Mutating an antibody against the CcrM RAMA domain

The target is the RAMA domain of the DNA methyltransferase CcrM from Brucella abortus biovar 1: LGKAELTVMTGKRAEPRVAFTSVMEAGLLRPGTVLCDERRRFAAIVRADGTLTANGEAGSIHRIGARVQGFDACNGWTFWHFEENGVLKPIDALRKIIREQMA

The starting antibody Fv, with its heavy chain (HC) and light chain (LC) each numbered sequentially: VH: QVQLVQSGAEVKKPGASVKVSCKASGYSFLEHSLNWMRQAPGQGLEWMGWIDLSDEYTTYADKFQGRVTFTLDTSISTAYMELSRLRSDDTAVYYCARNSDIYVGGSQILDIWGQGTLVTVSS VL: DVVMTQSPLSLPVTLGQPASISCRSSQSLQYSPDNNLLHWYLQKPGQSPQLLIYLASNRFSGVPDRFSGSGSGTDFTLKISRVEAEDVGVYYCMQSLQFPLTFGQGTKLEIK

The predicted pose of the binder on its target:
């Protein structure tokens, strides 16, 4: 084992993976919540299975973000926003909350 | 210090595969997505694809779809790009680069780049 | 795909003189009134690219103030007020409005 790699390998603080279903399981977003983009041009509804639905189509936060914009791909974590106390925030902020709770 | 350190140069024959590593240090590995680019000798930069490291969602440029795979090992803060069925025109320097923490729409602002990995494909 | 076109592709400059590089996109990169998703990188000889300007006009940390970016929509400019020897390299614009990310062809800046 290399000295630097040993430190990394023995560190208990490796960052946890956080999928969108983890955000929902933590209670940070519930089914039925409406997400939108920063300019409120597009909206999607969170489903219990961790997908979004918009315009009759269901898929991941990434796929639905791409589809509503007419793009082939999208970073859904920064595209979709939730509202908290009247302020829109990217859903990526919810992953940071989970990472801090697990620290 | 914040950095991405890539694996060393490789020489491959046509038809083989190559796996380039990209090890992050000095920052929270899963909080920044990664993009992979390549640059053929004397040519410009070409985007190969993107991965969100935390949920492993990937998108690949159409040109590489079916030949490229992005993976990671979170225990060692390392991402990988594997390119299969290599051809001589895959000779290039391959780069990983992270997206910054600046949030404007779905933008990718590549603030840290790896040093590059030369892959040479020759008969 | 968004096509990015740079001009000139070769830019010989006398030390201490200004330089200007143009970047044009095939569609508007304006995400909001104040934000255009256009970024500039410098690749010095033998090095990986480094971020210079993000969101059209913001200098990245550590970038000298002789570099400035401007433009909106489809037309963008990178300016160097007085070229220094360390500025030699290839300059790329890149759009990040949508995937695939696309780069201009590069502008090679050389000292005469």
């Amino acid at each position: 084992l290399g000295k630097a790699e040993l430190t990394v390998m023995t560190g208990k603080r490796a960052e946890p993976r956080v999928a969108f279903t983890s955000v929902m399981e933590a209670g940070l977003l519930r089914p039925g919540t409406v997400l939108c983009d920063e300019r409120r041009r597009f909206a999607a509804i969170v489903r219990a299975d961790g997908t979004l639905t918009a315009n009759g189509e269901a898929g991941s936060i990434h796929r639905i973000g791409a589809r509503v914009q007419g793009f082939d791909a999208c970073n859904g974590w920064t595209f979709w926003h939730f509202e908290e106390n009247g302020v829109l925030k990217p859903i990526d902020a919810l992953r940071k909350i989970i990472r801090e709770q697990m620290a | 210090q914040v950095q991405l350190v890539q694996s060393g140069a490789e020489v491959k024959k046509p038809g083989a595969s190559v796996k380039v590593s990209c090890k992050a240090s000095g920052y929270s590995f899963l909080e920044h997505s990664l993009n992979w680019m390549r640059q053929a000798p004397g040519q410009g930069l070409e985007w190969m694809g993107w991965i969100d490291l935390s949920d492993e969602y990937t998108t690949y440029a159409d040109k590489f779809q079916g030949r490229v795979t992005f993976t990671l090992d979170t225990s060692i803060s390392t991402a990988y790009m594997e390119l299969s069925r290599l051809r001589s025109d895959d000779t290039a320097v391959y780069y990983c680069a992270r997206n910054s923490d600046i949030y404007v729409g779905g933008s990718q602002i590549l603030d840290i780049w790896g040093q590059g990995t030369l892959v040479t494909v020759s008969s | 795909d968004v096509v990015m076109t740079q001009s000139p592709l070769s830019l010989p400059v006398t030390l201490g003189q200004p330089a200007s590089i143009s970047c044009r996109s095939s569609q508007s990169l304006q995400y909001s009134p104040d934000n255009n998703l256009l970024h500039w990188y410098l690749q010095k000889p033998g090095q990986s690219p480094q971020l210079l300007i993000y969101l059209a006009s913001n200098r990245f940390s550590g970038v000298p103030d002789r570099f400035s970016g401007s433009g909106s929509g489809t037309d963008f400019t990178l300016k160097i007020s007085r070229v220094e020897a360390e500025d030699v390299g290839v300059y790329y614009c890149m759009q990040s409005l949508q995937f695939p990310l696309t780069f201009g062809q590069g502008t090679k800046l050389e000292i005469k």

All structures and outcomes here are computed predictions, not measurements, and real binding may differ.

Trial 1. Q: HC Asp55 in CDR-H2 hydrogen-bonds to target His62 and Trp77 and rests against Ala19, while LC Ser32 in CDR-L1 touches target Arg39. Do HC D55E and LC S32N together undermine what the starting design does well? A: No, predicted binding keeps pace, and the start remains the parent, the best design so far. HC Glu55 keeps both hydrogen bonds, suggesting that a longer acid can do the same job. LC Asn32 bonds to target Glu38.

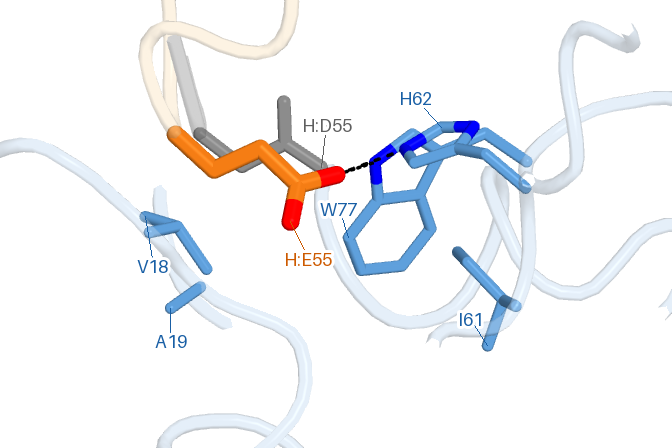
HC D55E, with the old side chain in gray, the new one in orange, and target residues including Ala19, His62 and Trp77 in blue. Throughout, dashed lines are the polar contacts of just the one model drawn; the discussion ignores those that don't recur across predictions.

Trial 2. Q: HC Trp50 in CDR-H2 lies against target Asn75. What happens to binding with HC W50H? A: Little changes in the prediction, and the parent stays. The histidine keeps that contact and adds a hydrogen bond, but the pose shifts and CDR-H1 loses backbone bonds to target Glu15. The gains and losses may cancel.

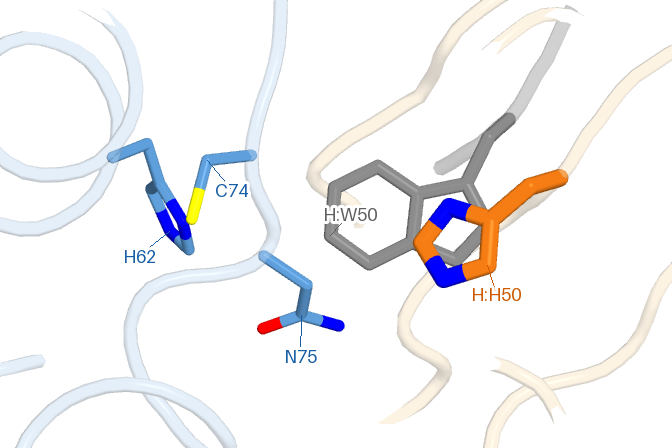
HC W50H beside target His62, Cys74 and Asn75.

Trial 3. Q: HC Ser54 in CDR-H2 hydrogen-bonds to target Arg99 and the Val18 backbone, and LC Ser32 touches target Arg39. What is the likely effect of HC S54D with LC S32N? A: A large predicted gain in binding, and both mutations enter the parent. HC Asp54 still bonds to the target's Val18 backbone and forms salt bridges with Arg95 and Arg99, while LC Asn32 only grazes target Glu38. Pairing an acid with two arginines is the likelier cause, though this trial alone cannot separate the mutations.

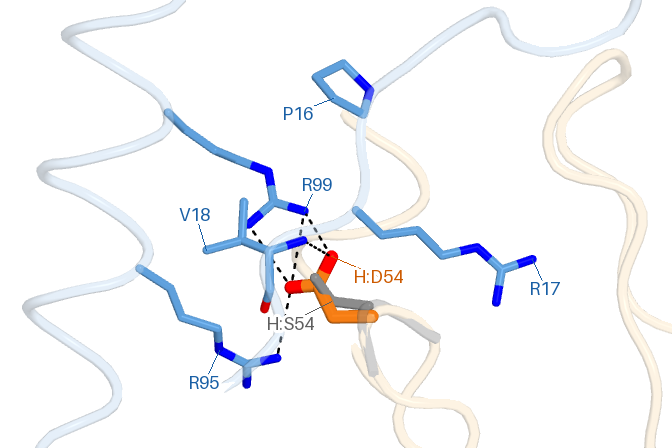
HC S54D with target Val18, Arg95 and Arg99.

Trial 4. Q: LC Tyr31 in CDR-L1 leans on and hydrogen-bonds to target Glu38, and its backbone bonds to target Arg39. Does LC Y31H leave binding better or worse than the parent's? A: Worse, as modelled, so tyrosine stays. Histidine holds on to target Glu38 but loses the bond to Arg39. The smaller ring may seat this loop less well, and new HC contacts elsewhere apparently do not compensate.

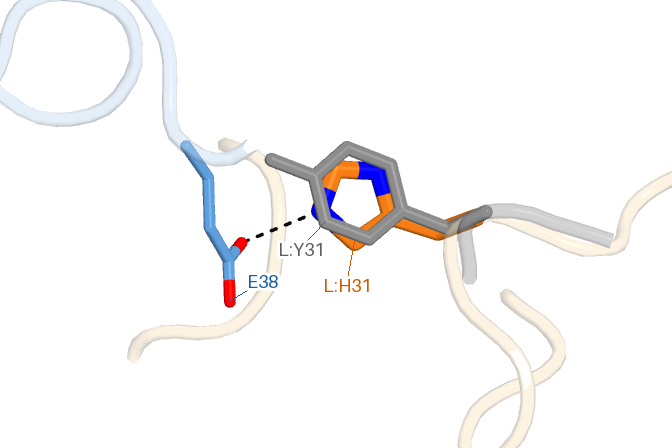
LC Y31H next to target Glu38.

Trial 5. Q: HC Asp55 bonds to target His62 and Trp77, and HC Tyr103 in CDR-H3 lies across target Thr78, Pro90 and Asp92. How does HC D55E plus HC Y103H stack up against the parent? A: Behind it in predicted binding, so neither is kept. HC Glu55 trades its hydrogen bond to target Trp77 for one to the Phe20 backbone. HC His103 bonds to target Asp92 but leaves Pro90. The earlier tolerance of HC D55E casts suspicion on the histidine, but either mutation could contribute.

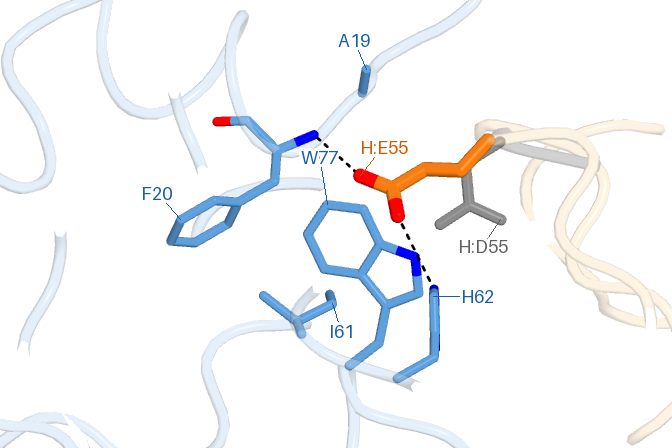
HC D55E among target Ala19, Phe20, His62 and Trp77.

Trial 6. Q: HC Asp54 bridges target Arg95 and Arg99. Does the reversion HC D54S bind more tightly or more loosely than the parent? A: More loosely, the prediction says, and aspartate stays. Serine hydrogen-bonds to target Val18 and Arg99 but cannot form the salt bridges. Because LC Asn32 is still present, this isolates the benefit of HC Asp54, which probably comes from its charge.

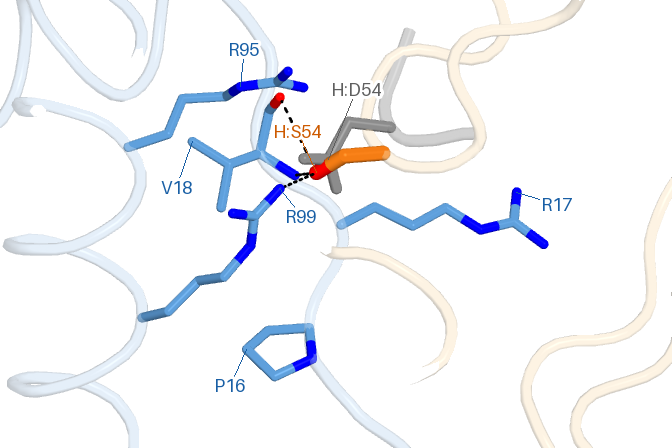
HC D54S with target Val18, Arg95 and Arg99.

Trial 7. Q: In CDR-H3, HC Ser100 makes no lasting target contact, while HC Tyr103 covers target Thr78, Pro90 and Asp92. Do HC S100A and HC Y103K undermine the parent? A: No, the pair is expected to keep pace, though it is not carried forward. HC Lys103 still touches target Thr78 and forms a salt bridge with Asp92, which may make up for losing contact with Pro90. HC Ala100 stays out of the interface.

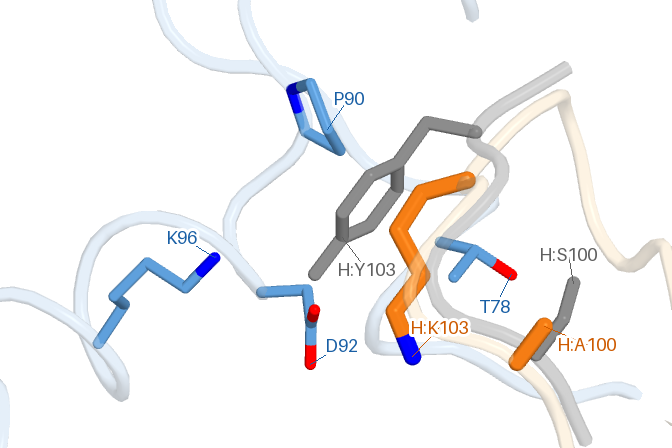
HC Y103K and HC S100A with target Thr78, Pro90, Asp92 and Lys96.

Trial 8. Q: HC Val104 in CDR-H3 has no stable contact with the target. What happens if we go with HC V104S? A: Predicted binding improves, and this becomes the parent. The serine merely brushes target Pro90, so contacts do not explain the gain. A small polar residue may simply suit this loop better than a branched hydrophobic one.

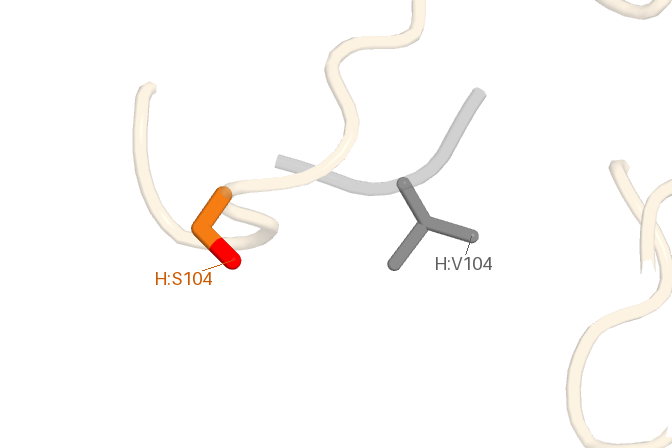
HC V104S, with the old binder laid onto the new pose and no target residue near enough to draw.

Trial 9. Q: HC Glu31 in CDR-H1 rests against target Arg99, and LC Gln98 in CDR-L3 against target Phe71. What is the likely effect of HC E31D with LC Q98I? A: A large loss in predicted binding, and both are dropped. The complex cannot be modelled reliably, so there are no new contacts to interpret, and this trial cannot assign the loss to either mutation.

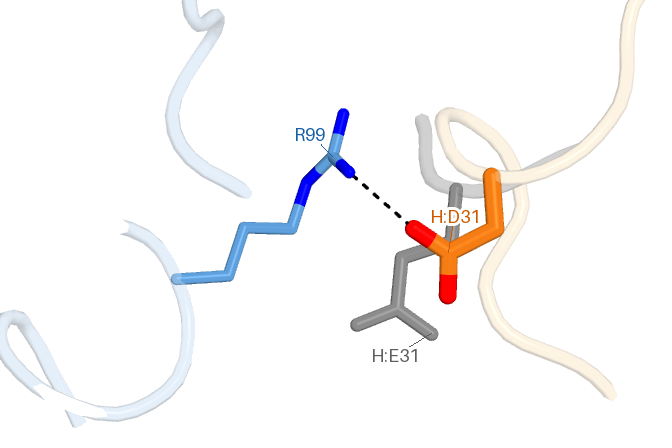
HC E31D with target Arg99.

Trial 10. Q: HC Asp55 hydrogen-bonds to target His62 and Trp77. Is binding better or worse with HC D55M? A: Far worse by prediction, so the parent stands. The antibody's placement is too uncertain to read contacts from. Methionine is a poor substitute for a carboxylate as a hydrogen-bond acceptor, which plausibly explains why it fares badly where glutamate can be tolerated.

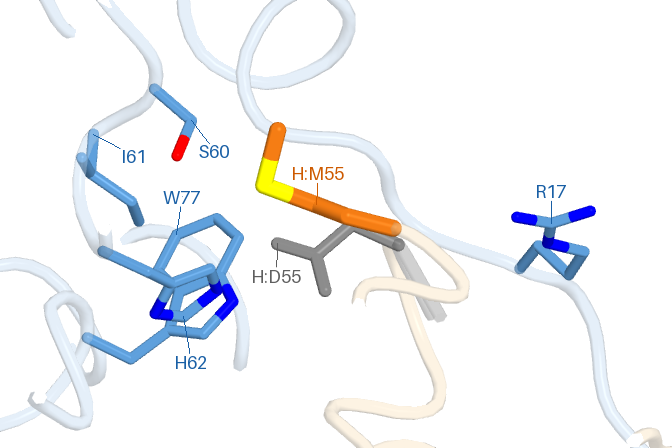
HC D55M with target Arg17, His62 and Trp77.

Trial 11. Q: HC Gly105 in CDR-H3 lightly touches target Thr78. How does HC G105Q compare with the parent? A: It falls behind in computed binding, and glycine stays. Glutamine reaches target Glu38 and bonds to His81, but hydrogen bonds vanish between LC Tyr31 and target Glu38, and between HC Tyr57 and the target's Cys74 backbone. The added bulk may disturb more than it contributes.

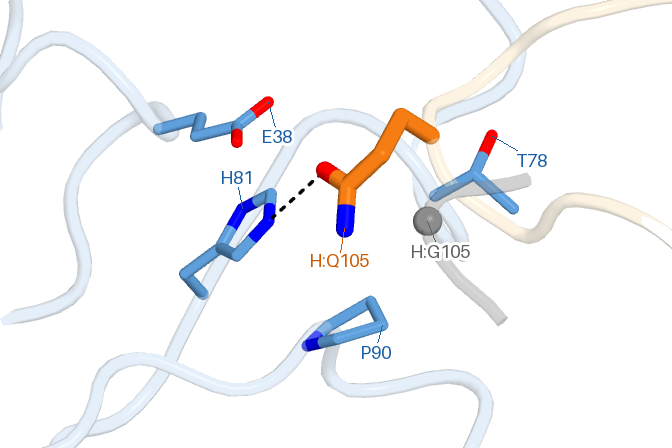
HC G105Q among target Glu38, Thr78, His81 and Pro90.

Trial 12. Q: HC Glu56 in CDR-H2 lies along target Arg17 and forms a salt bridge with it. Would HC E56H bind more tightly or more loosely? A: Much more loosely, as predicted, and it is discarded. Histidine still touches and hydrogen-bonds to the arginine, but the salt bridge is gone, along with contacts elsewhere to target Cys74 and Glu38. Negative charge seems to be what matters here.

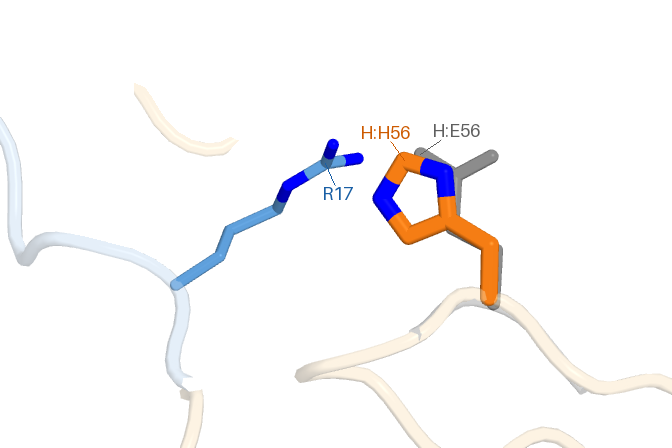
HC E56H beside target Arg17.

Trial 13. Q: HC Glu31 sits against target Arg99. Does HC E31Y undermine what the parent does well? A: No, modelled binding holds level, and the parent is unchanged. Tyrosine keeps the contact and hydrogen-bonds to target Glu15 and the Arg99 backbone. Nearby, however, HC Ser28 and HC Leu30 lose contacts with target Glu15, so the loop appears to swap one set of interactions for another.

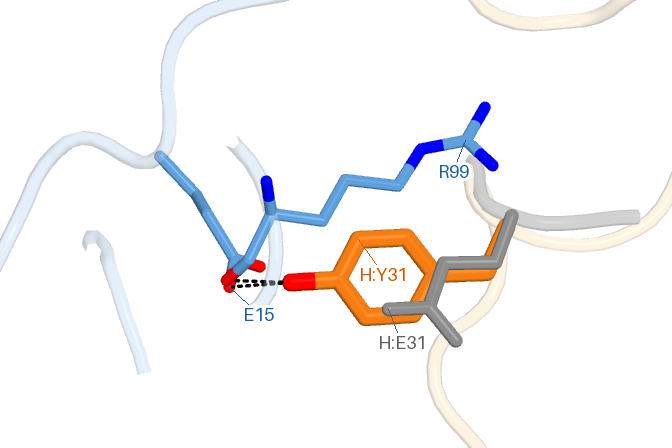
HC E31Y with target Glu15 and Arg99.

Trial 14. Q: HC Glu31 touches target Arg99, whereas LC Gln30 in CDR-L1 has no consistent target partner. What happens when HC E31Y is combined with LC Q30L? A: Predicted binding is roughly unchanged, and neither is kept. HC Tyr31 rests on target Arg99, this time without the hydrogen bonds, and LC Leu30 skims target Arg39. That light touch probably adds little.

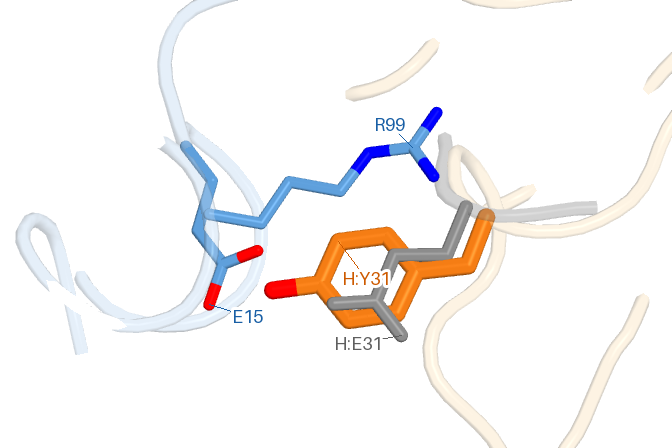
HC E31Y near target Glu15 and Arg99.

Trial 15. Q: The parent still has HC Glu31 against target Arg99. What is the likely effect of HC E31D alone? A: A large predicted loss, so it is not adopted. Aspartate forms a salt bridge with target Arg99, while hydrogen bonds from HC Ser28 to target Glu15 and from HC Tyr57 to target Cys74 disappear. Trial 14 loses those same bonds without penalty, so the contacts do not explain the drop. This mutation could be enough to account for trial 9.

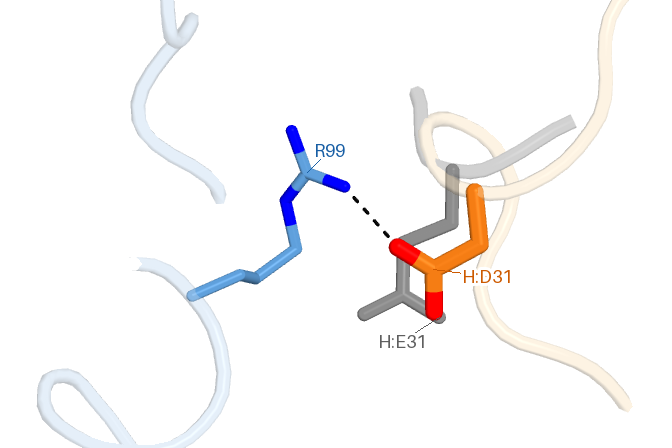
HC E31D beside target Arg99.

Trial 16. Q: LC Gln30 does not steadily engage the target. Does LC Q30V leave binding better or worse? A: Neither, since predicted binding looks about equal, and glutamine stays. Valine bonds to target Arg39 through its backbone, which needs no particular side chain. Together with the leucine result, this suggests a permissive position.

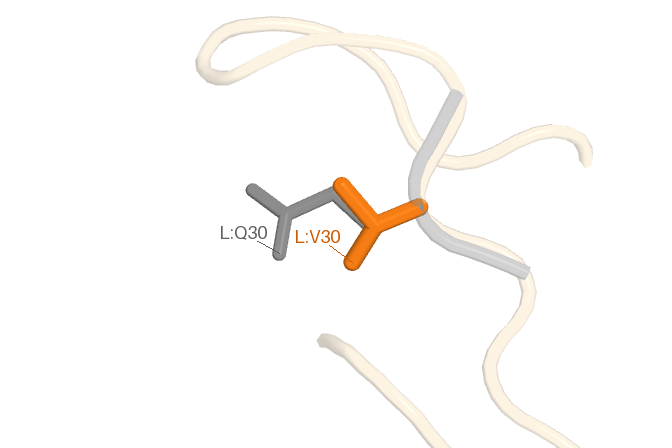
LC Q30V, with no target residue close enough to draw.

Trial 17. Q: HC E31G removes the side chain that HC Glu31 lays against target Arg99. How does this variant stack up against the parent? A: Ahead of it in predicted binding, and it becomes the parent. Glycine makes only glancing contact with target Glu15 and Arg99, so no new bond accounts for the gain. It may ease repulsion from target Glu15, but uncharged tyrosine brings no gain, so small size or backbone freedom may matter too.

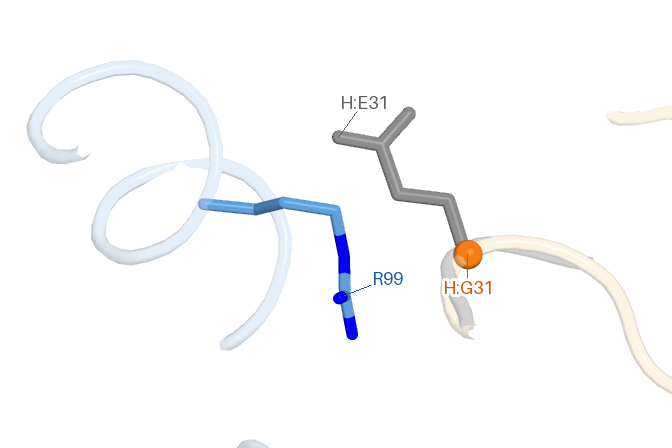
HC E31G beside target Arg99.

Trial 18. Q: LC Asn32 now hydrogen-bonds to target Glu38. Does the reversion LC N32S bind more tightly or more loosely than the parent? A: Neither; it is expected to bind about as well, and asparagine stays. Serine scarcely reaches target Glu38, suggesting that the bond is dispensable and that LC S32N is largely a passenger in trial 3.

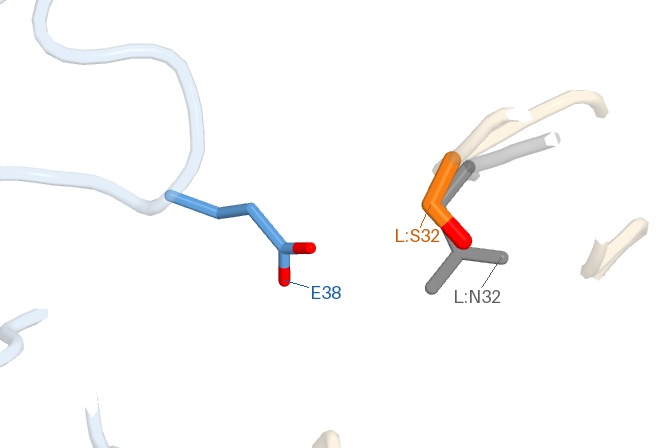
LC N32S next to target Glu38.

The best design carries HC E31G, HC S54D, HC V104S and LC S32N, and is predicted to bind far better than the start: VH: QVQLVQSGAEVKKPGASVKVSCKASGYSFLGHSLNWMRQAPGQGLEWMGWIDLDDEYTTYADKFQGRVTFTLDTSISTAYMELSRLRSDDTAVYYCARNSDIYSGGSQILDIWGQGTLVTVSS VL: DVVMTQSPLSLPVTLGQPASISCRSSQSLQYNPDNNLLHWYLQKPGQSPQLLIYLASNRFSGVPDRFSGSGSGTDFTLKISRVEAEDVGVYYCMQSLQFPLTFGQGTKLEIK

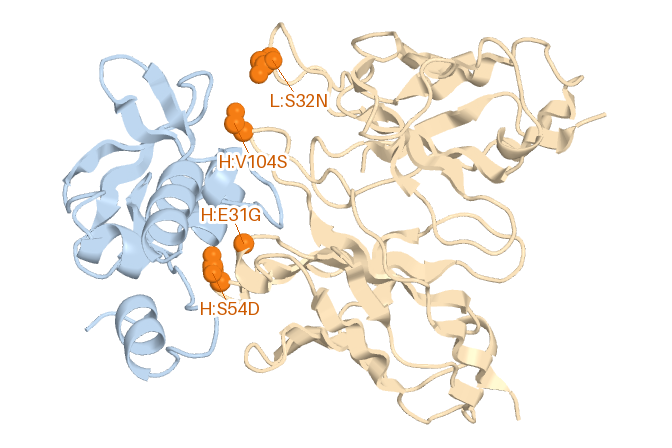
The final complex, with the target in pale blue, the binder in pale orange and the side chains that differ from the start as orange spheres.

What does this target want from a binder? Above all, the predictions favor an acidic CDR-H2 facing its arginines. In the confidently modelled final complex, HC Asp52 pairs with target Arg95, HC Asp54 with target Arg95 and Arg99, and HC Glu56 with target Arg17. At HC positions 54 and 56, the neutral replacements tried fall short even though they still make hydrogen bonds. HC position 55 also favors a carboxylate, as a partner for target His62 and Trp77.

Around that core, HC residues 28 to 30 hold target Glu15, largely through their backbone. Aromatic side chains supply packing: HC Trp50 on target Asn75, HC Tyr57 on target His62, LC Phe99 on target Ala73, and LC Tyr31 on target Glu38. Small residues are favored at some lightly engaged positions, with glycine at HC 31 and 105 and serine at HC 104. LC positions 30 and 32 appear tolerant.

The predictions argue against removing the acids at HC 54 to 56, and against aspartate at HC 31, glutamine at HC 105 or histidine at LC 31. They also favor judging a mutation by the whole interface, since a new hydrogen bond or salt bridge can accompany a worse design.